# Antibody recognition of a heavy-metal-associated domain from Arenibacter

A tryptophan sits almost at the N terminus of this heavy-metal-associated domain-containing protein from Arenibacter, offering a broad aromatic face on a β-strand. Around it lie valines, a phenylalanine and charged residues of both signs, with a helix nearby. The binder is an antibody Fv.

Target sequence: MWAVAKIQHLKTDADRLKIIRNLNRILDIRVVDVDVLEGKLFFRYKNSFAFEQAKRELYRIGYPMITYTRSGEPNESTDQSYWT

Starting design: VH: EVQLVESGAEVKKPGASVKVSCKASGYGFTEYPIHWVRQAPGQRLEWMGWIAIPIDYPKYSQKFQDRVTITRDTSASTAYMELSSLRSEDTAIYYCARDLEYDWNSRRPFDHVPIAYWGQGTLVTVSS VL: QSALTQPASVSGSPGQSITISCTGTSSDVGLRNYVSWFQQHPGKAPKLMLYDVSKRPSGVSSRFSGSKSGNTASLTISGLQAEDEADYYCSSVTFNSRWVFGGGTKLTVL

Predicted starting complex, target first:
């Protein structure tokens, strides 16, 4: 399964490296592309638990997921769980 | 067996558009992105862009972003590249290509998958 | 992005070793280990020979090896054979996630 997500605070190569390093430690997550220019992260995940694990890790390291689109979903979703 | 079969050669006049197709087989079409790369006669390969098939998300090289459109039809297992406002310097072979297989059981950190599987190429000739 | 710099041609005799260089910048070749090498025979599509600087895909001979130092990657072909005569391209990925290719090198086996 694939996802693309807009990531808050993703602006530099240092941000990109931190995201890659932390997400690649998650067993069922693989980073595909980190586009610093558009502030977007492409990644693959095996199941919904892995997707939620990636979302929590991004929040923990200071790069929260703002919006995302997953494979088989026609519309962009907004993650509101981290706004409170 | 991974196969990428491109549409036939095309002859176009300056100012026209061309749309090249790339039919994929031997794998789950929605599991991998498709790249488009061109090669003018006697010249280097040029990356034009790619599409993340599962999420219908194209990315373009800055050189081509104003003239190229990359799309897909998942029901036909087919990707498309359309280049508009053709010029004589657009005479080239246009390749579609797929990434190398990713091993989920590998613990290797992974950033970008290399391009590994190529179509046969489509010659587009732009003549005045 | 500018193309990666490769020599226009190299030559060698059967059984010799040859090396093809690929020079980029700190924003591509020097940034990460995203260097690939492709072999292209006349009239054929490119074939992936090396990726991640030095890794060989399945079915590629161990005669093909790769290395990188700073902004320059190298492809070495040992035990040169007639069928190695082809065009060779390096590629990398830039810091803004775009693919770039080298200008290509024509290998002639004498």
């Amino acid at each position: 399964m694939w996802a693309v997500a807009k990531i808050q605070h993703l602006k530099t190569d240092a941000d990109r490296l931190k995201i890659i390093r932390n997400l690649n430690r998650i067993l069922d997550i693989r980073v595909v592309d980190v586009d610093v220019l558009e502030g977007k992260l492409f990644f693959r995940y095996k199941n919904s638990f892995a997707f939620e694990q990636a979302k929590r890790e991004l929040y923990r390291i200071g790069y929260p997921m703002i919006t995302y689109t997953r494979s088989g979903e026609p519309n962009e979703s907004t993650d509101q769980s981290y706004w409170t | 067996e991974v196969q990428l079969v491109e549409s036939g050669a095309e002859v176009k006049k300056p100012g026209a558009s061309v749309k090249v197709s790339c039919k994929a087989s031997g794998y789950g079409f929605t599991e991998y992105p498709i790249h488009w790369v061109r090669q003018a006669p006697g010249q280097r390969l040029e990356w034009m862009g790619w599409i993340a098939i599962p999420i219908d998300y194209p990315k373009y090289s800055q050189k081509f972003q104003d003239r190229v459109t990359i799309t897909r039809d998942t029901s036909a297992s087919t990707a498309y590249m359309e280049l508009s406002s053709l010029r004589s310097e657009d005479t080239a072979i246009y390749y579609c290509a797929r990434d190398l297989e990713y091993d989920w059981n590998s613990r290797r950190p992974f950033d970008h998958v290399p391009i590994a599987y190529w179509g046969q190429g489509t010659l587009v000739t732009v003549s005045s | 992005q500018s193309a990666l710099t490769q020599p226009a041609s190299v030559s060698g005799s059967p059984g010799q070793s040859i090396t093809i260089s690929c020079t980029g910048t700190s924003s591509d070749v020097g940034l990460r280990n995203y260097v690939s090498w492709f072999q292209q025979h006349p009239g054929k599509a490119p074939k992936l020979m090396l990726y991640d600087v030095s890794k060989r895909p399945s079915g590629v001979s161990s005669r093909f090896s790769g290395s990188k130092s700073g902004n320059t990657a190298s492809l070495t072909i040992s035990g040169l054979q007639a069928e190695d005569e082809a065009d060779y391209y390096c590629s990398s990925v830039t810091f803004n996630s775009r693919w770039v290719f080298g200008g290509g090198t024509k290998l002639t086996v004498l």

All structures and binding outcomes here are computed, and none is measured. Numbering is sequential along each chain, and residues without a heavy-chain or light-chain label belong to the target.

At the start, heavy-chain P33, P54 and I55 gather around W2, while heavy-chain W104 lies against R30, R44 and their neighbours. Heavy-chain K59 pairs with D33 and D35, and heavy-chain D111 with R16. Each trial mutates the current lead, initially this design, and is compared with it.

## Trial 1: heavy-chain E31→D/I55→L/S106→I

With heavy-chain E31→D/I55→L/S106→I, predicted binding is stronger, and this becomes the current lead. In CDR-H2, the leucine keeps isoleucine's contacts with W2, A3 and V4 and also reaches R70. The shorter acid in CDR-H1 gives up a salt bridge to R44 and a backbone hydrogen bond to W2, and the new CDR-H3 isoleucine just grazes R30. Better nonpolar packing may outweigh the lost bonds, but the mutations cannot be credited separately.

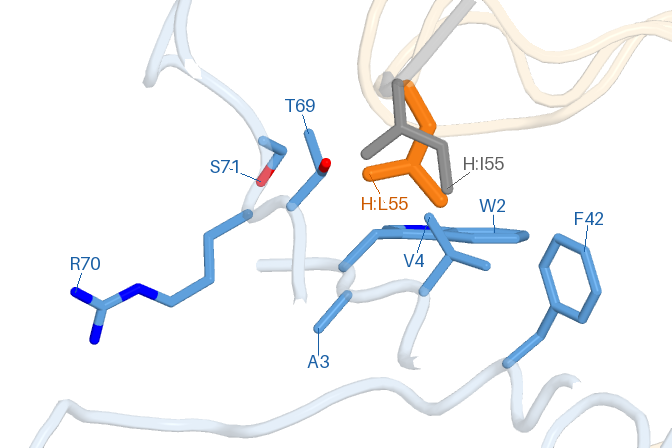
Heavy-chain I55→L beside target W2, V4 and R70, with the old side chain gray, the new one orange and target residues blue. These views use one predicted model apiece and draw its polar contacts as dashes; the discussion ignores those that don't recur across predictions.

## Trial 2: heavy-chain L55→Y/N105→L/H112→F

Predicted binding is far weaker for heavy-chain L55→Y/N105→L/H112→F. The model cannot place this antibody reliably, leaving no new contacts to interpret. Tyrosine might crowd the leucine's site beside W2, and phenylalanine cannot make the histidine side chain's hydrogen bond to the V32 backbone, but the cause is unresolved.

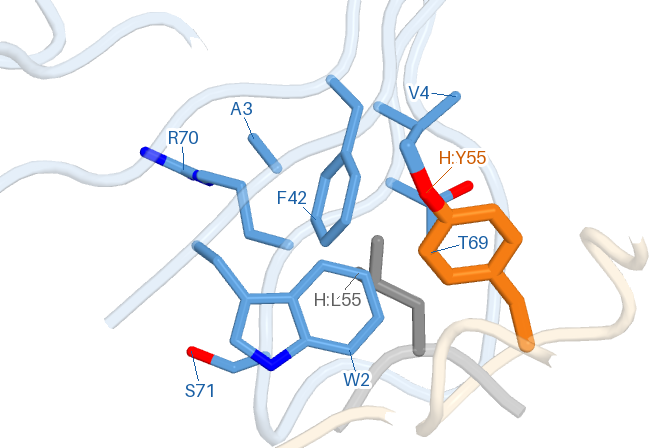
Heavy-chain L55→Y with target W2, V4, F42 and R70.

## Trial 3: heavy-chain R107→K, light-chain F95→L

Heavy-chain R107→K with light-chain F95→L leaves predicted binding about the same, and neither is kept. The arginine hydrogen-bonds to the backbone of N24, I26 and L27. Lysine trades L27 for I29 and lies against N24 and R30, so either base appears able to serve this stretch of backbone. In CDR-L3, contact moves from D13 to R16.

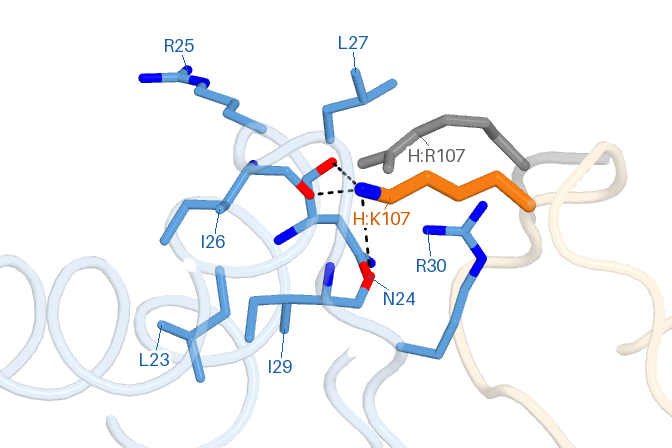
Heavy-chain R107→K with target N24, I26, L27, I29 and R30.

## Trial 4: heavy-chain L55→A/R107→A

Heavy-chain L55→A/R107→A makes predicted binding weaker. Of the leucine's partners, alanine retains only V4. The other alanine touches R30 but cannot replace the arginine's hydrogen bonds, and the antibody shifts on the target. Either truncation could be responsible.

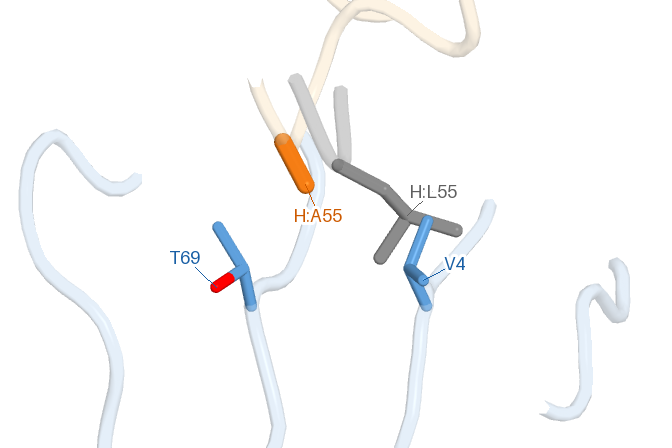
Heavy-chain L55→A near target V4 and T69, with the old binder overlaid on the new pose.

## Trial 5: heavy-chain P54→A/R107→K

The pair heavy-chain P54→A/R107→K gives stronger predicted binding and becomes the current lead. Alanine rests on W2 as proline did, and lysine bonds to the backbone of N24, I26 and I29. Heavy-chain L55 now reaches T69, and heavy-chain W50 and D111 meet V32. Since the lysine brought no gain in trial 3, removing proline's constraint on CDR-H2 may contribute, though alanine is not tested alone.

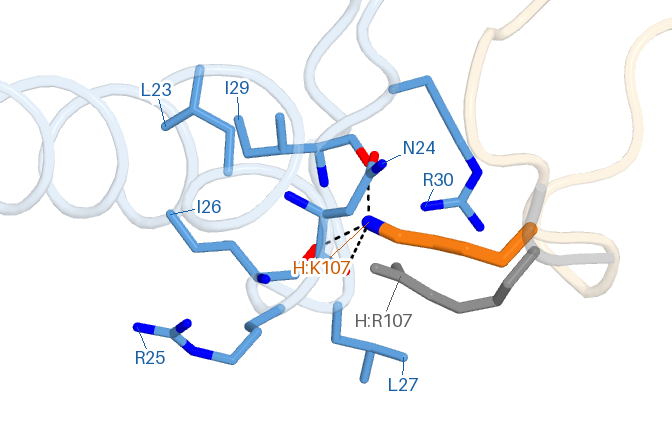
Heavy-chain R107→K beside target N24, I26, I29 and R30.

## Trial 6: heavy-chain I106→V/K107→R, light-chain S97→A

Combining heavy-chain I106→V/K107→R with light-chain S97→A results in weaker predicted binding. The CDR-L3 serine hydrogen-bonds to D33 and the V32 backbone, whereas alanine, lacking a hydroxyl, merely touches D33. Valine loses the isoleucine's backbone bond to R30, while arginine still bonds to the backbone at N24 and L27. The missing hydroxyl is a plausible cause, though it is not isolated.

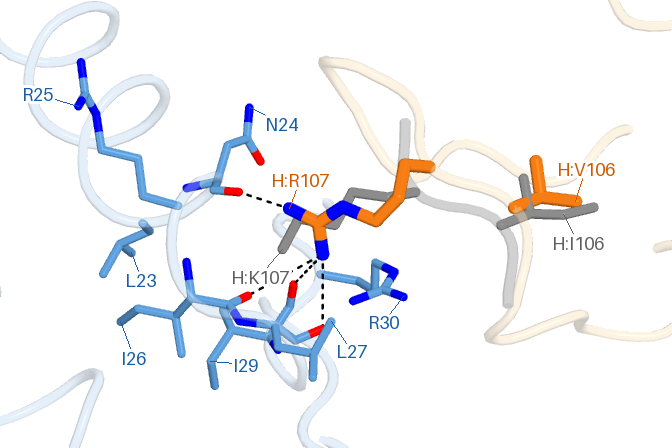
Heavy-chain I106→V/K107→R near target N24, L27 and R30.

## Trial 7: heavy-chain P109→E

After heavy-chain P109→E, predicted binding is essentially unchanged, and the proline stays. Both residues hydrogen-bond to N24 through their own backbone, which probably explains why such different side chains are tolerated. Heavy-chain H112 loses its bond to V32 without evident cost.

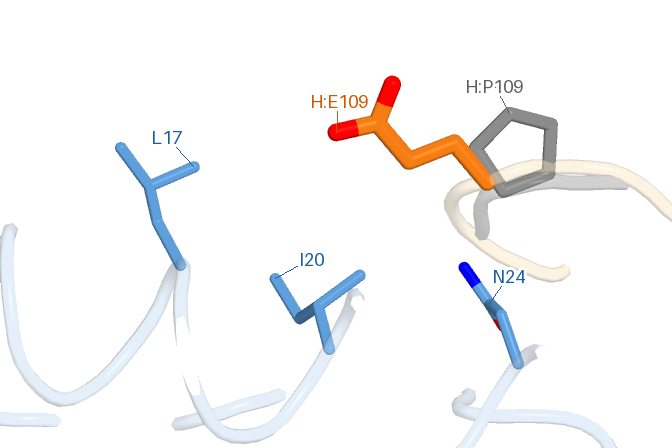
Heavy-chain P109→E with target L17, I20 and N24.

## Trial 8: heavy-chain F110→L

Heavy-chain F110→L yields stronger predicted binding and a new current lead. The phenylalanine lies against R16 and I20 on the helix, while leucine only brushes I20. The pose shifts, letting heavy-chain D31 form a salt bridge with R44 and heavy-chain T30 a backbone bond to W2. This lone mutation helps despite less local contact, perhaps because a smaller nonpolar side chain lets the antibody settle differently.

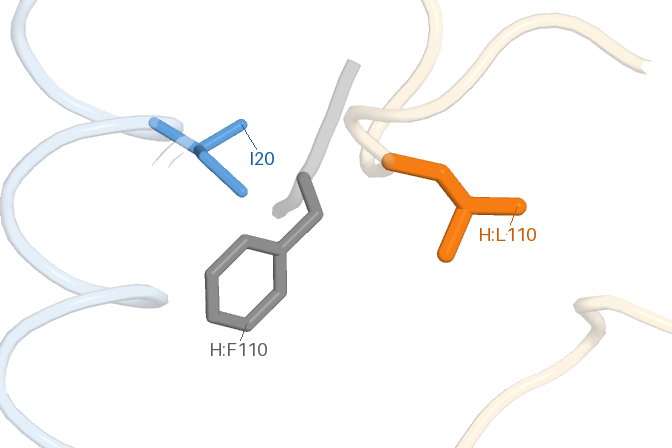
Heavy-chain F110→L near target I20, with the old binder overlaid on the new pose.

## Trial 9: heavy-chain D31→E/L55→K/L110→H

Predicted binding turns weaker with heavy-chain D31→E/L55→K/L110→H. Glutamate preserves the bonds to R44, and histidine skims I20 as leucine did. The clearest change is in CDR-H2, where lysine keeps W2 and V4 but loses A3, F42, R70 and S71. A positive charge probably suits this largely nonpolar patch beside an arginine poorly, although the other mutations may contribute.

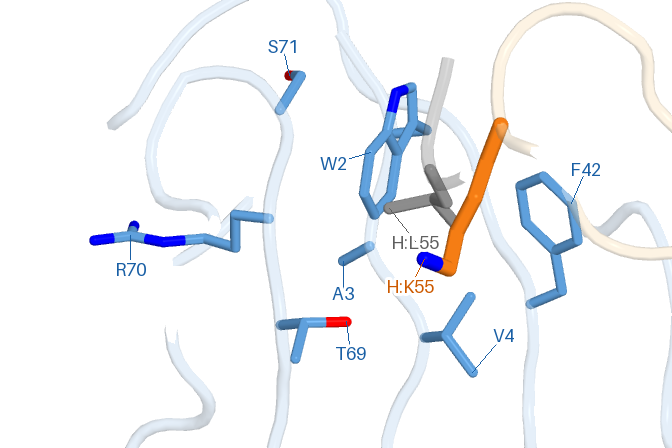
Heavy-chain L55→K with target W2, V4, F42 and R70.

## Trial 10: heavy-chain A54→Y/D111→Y, light-chain F95→Q

For heavy-chain A54→Y/D111→Y with light-chain F95→Q, predicted binding is much weaker. The CDR-H2 tyrosine extends beyond W2 to R70 and S71. The CDR-H3 tyrosine forfeits the aspartate's salt bridge to R16 and lies against W2, R30, V32 and R44, while the glutamine finds no lasting partner. The antibody moves, suggesting that the rings make their new contacts at the expense of the overall fit.

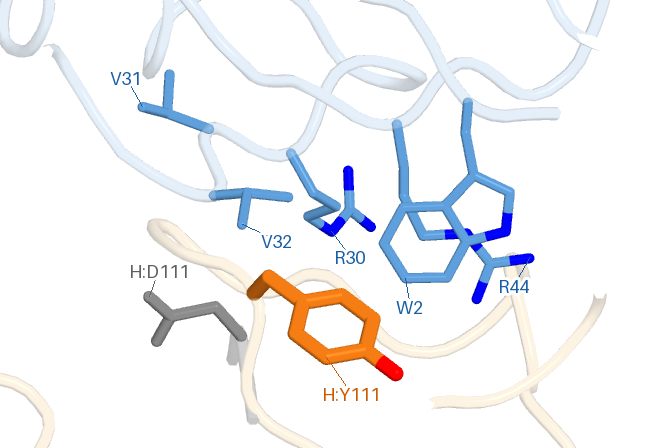
Heavy-chain D111→Y among target W2, R30, V32 and R44, with the old binder overlaid on the new pose.

## Trial 11: heavy-chain A54→W/Y102→P, light-chain F95→M

Heavy-chain A54→W/Y102→P plus light-chain F95→M also produces far weaker predicted binding. Tryptophan abandons the alanine's contact with W2 for the stretch from R70 to P74. Proline touches R44 where tyrosine lay against R30, and methionine makes a backbone bond to R16. The pose shifts again. Both large rings at heavy-chain position 54 accompany heavy losses, hinting at limited room, though proline could also distort CDR-H3.

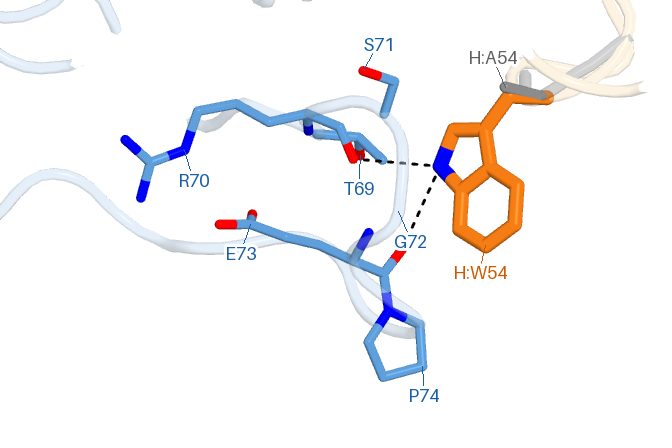
Heavy-chain A54→W along target R70 to P74, with the old binder overlaid on the new pose.

## Trial 12: heavy-chain A52→K/Y102→R

Introducing heavy-chain A52→K/Y102→R leads to much weaker predicted binding. Lysine contacts V32 instead of W2, and arginine loses the tyrosine's hold on R30 without finding another. The antibody is displaced. Long cationic side chains may be hard to accommodate on a surface already bearing R30 and R44.

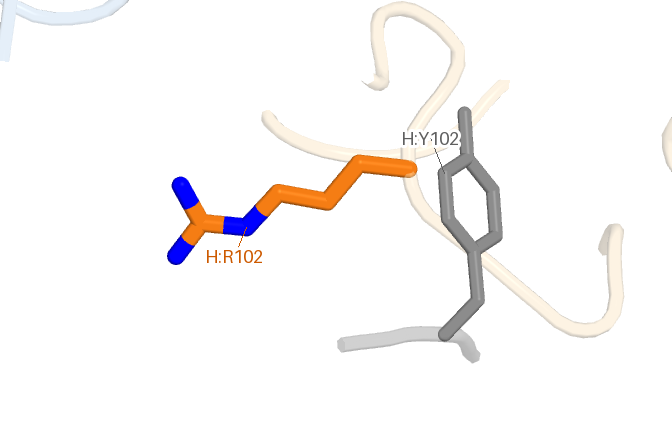
Heavy-chain Y102→R, with the old binder overlaid on the new pose and no target residue near enough to draw.

## Trial 13: heavy-chain P33→L, light-chain D28→G

With heavy-chain P33→L and light-chain D28→G, predicted binding is stronger, and both enter the current lead. Leucine takes over proline's contact with W2, while neither light-chain residue steadily touches the target. In the shifted pose, heavy-chain A52 gains F42, heavy-chain L55 gains T69 and heavy-chain Y57 hydrogen-bonds to D33. The salt bridge from heavy-chain D31 to R44 disappears, so it seems dispensable. Leucine may fit W2 better, but an indirect effect of the glycine remains possible.

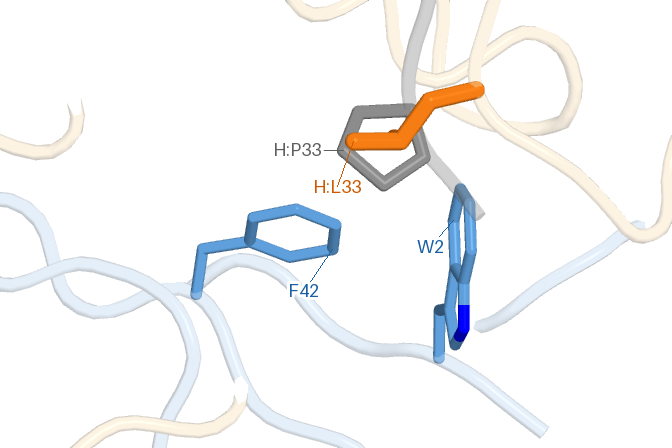
Heavy-chain P33→L beside target W2 and F42.

## Trial 14: heavy-chain D31→Y, light-chain N96→W

Pairing heavy-chain D31→Y with light-chain N96→W leaves predicted binding far weaker. Tyrosine makes a backbone bond to R44, which the aspartate only grazes. Tryptophan loses the asparagine's hydrogen bond to R16 and gains no stable contact, and heavy-chain K59 parts from D35. Added bulk may be to blame, but these changes do not fully explain so large a drop.

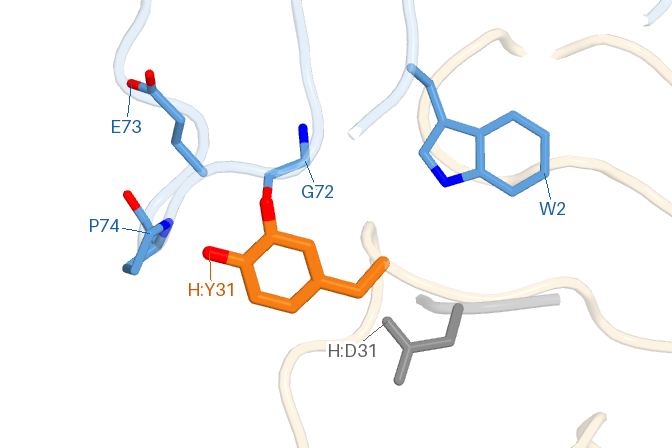
Heavy-chain D31→Y near target W2, G72, E73 and P74.

## Trial 15: light-chain F95→D

Light-chain F95→D makes little difference to predicted binding and is not kept. Where phenylalanine hardly meets R16, aspartate forms a salt bridge and a backbone hydrogen bond. The charges match, but the cost of removing water from them may cancel the benefit.

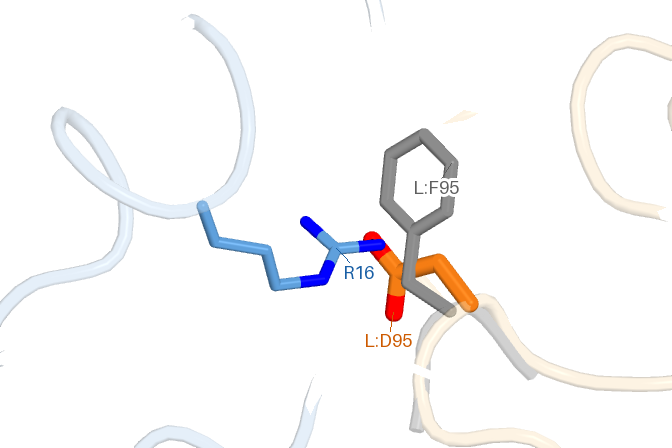
Light-chain F95→D beside target R16.

## Trial 16: heavy-chain I106→V/K107→R

Predicted binding holds about level with heavy-chain I106→V/K107→R, so the current lead stands. Valine, like isoleucine, grazes R30, and arginine bonds to the backbone of N24 and L27 where lysine uses N24 and I26. This tolerance points to light-chain S97→A as the likely liability in trial 6, although the background has since changed.

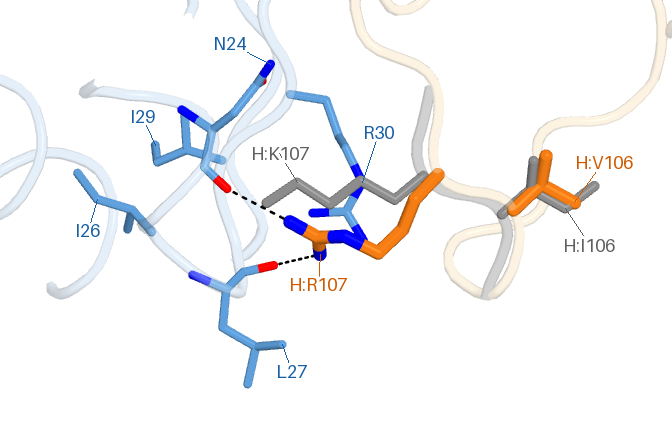
Heavy-chain I106→V/K107→R with target N24, I26, L27 and R30.

## Trial 17: light-chain N96→S

Light-chain N96→S leaves predicted binding much as it was and is not adopted. Serine gives up the hydrogen bond to R16 and only lightly touches R16 and D33. Losing that bond is therefore unlikely to explain trial 14 by itself, which leaves the bulky rings as likelier causes.

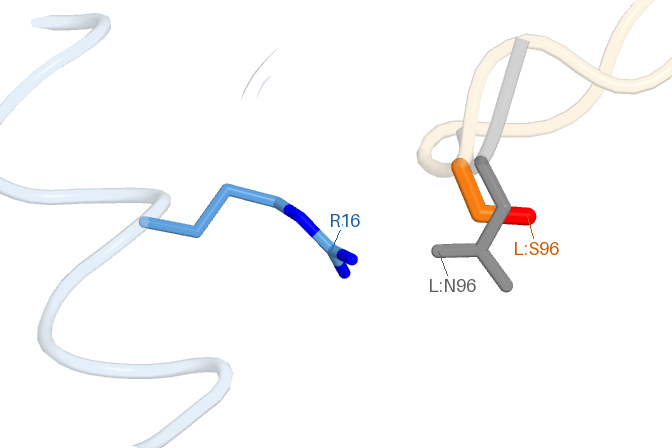
Light-chain N96→S near target R16.

## The final design

The best design is the one from trial 13, carrying heavy-chain E31→D/P33→L/P54→A/I55→L/S106→I/R107→K/F110→L and light-chain D28→G. Its predicted binding is far stronger than the starting design's, and its interface is modelled with confidence.

Final sequence: VH: EVQLVESGAEVKKPGASVKVSCKASGYGFTDYLIHWVRQAPGQRLEWMGWIAIALDYPKYSQKFQDRVTITRDTSASTAYMELSSLRSEDTAIYYCARDLEYDWNIKRPLDHVPIAYWGQGTLVTVSS VL: QSALTQPASVSGSPGQSITISCTGTSSGVGLRNYVSWFQQHPGKAPKLMLYDVSKRPSGVSSRFSGSKSGNTASLTISGLQAEDEADYYCSSVTFNSRWVFGGGTKLTVL

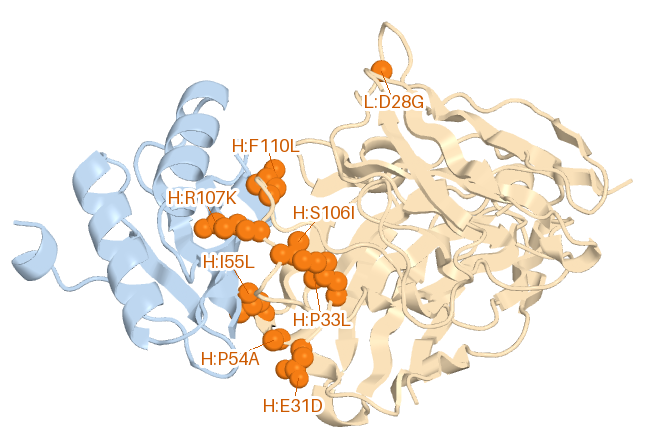
The final complex, with the target pale blue, the binder pale orange and side chains that differ from the start shown as orange spheres.

## What this target wants from a binder

The predictions favor compact nonpolar side chains around W2, V4 and F42: leucine at heavy-chain positions 33 and 55, and alanine at 52 and 54. Heavy-chain W50 and Y57 add aromatic packing on F42.

In CDR-H3, the favored models place heavy-chain W104 across R30 and R44, with heavy-chain Y102 also on R44. Lysine or arginine at heavy-chain 107 bonds to the backbone around N24, and leucine is preferred to phenylalanine at heavy-chain 110, beside I20 and V31. Heavy-chain D111, having changed partners, pairs with R44.

The acidic patch at D33 and D35 is met by a positive charge and hydroxyls, from heavy-chain K59 and Y57 and light-chain S97. Heavy-chain H112 and that serine also bond to the V32 backbone. Polar contacts from CDR-L3 to R16 make little predicted difference.

The predictions disfavor designs with large rings at heavy-chain 31, 54, 55 or 111 or light-chain 96, new positive charges at heavy-chain 52, 55 or 102, or alanine at heavy-chain 55 or 107 or light-chain 97. These warnings all come from combined mutations, so each individual one remains an inference.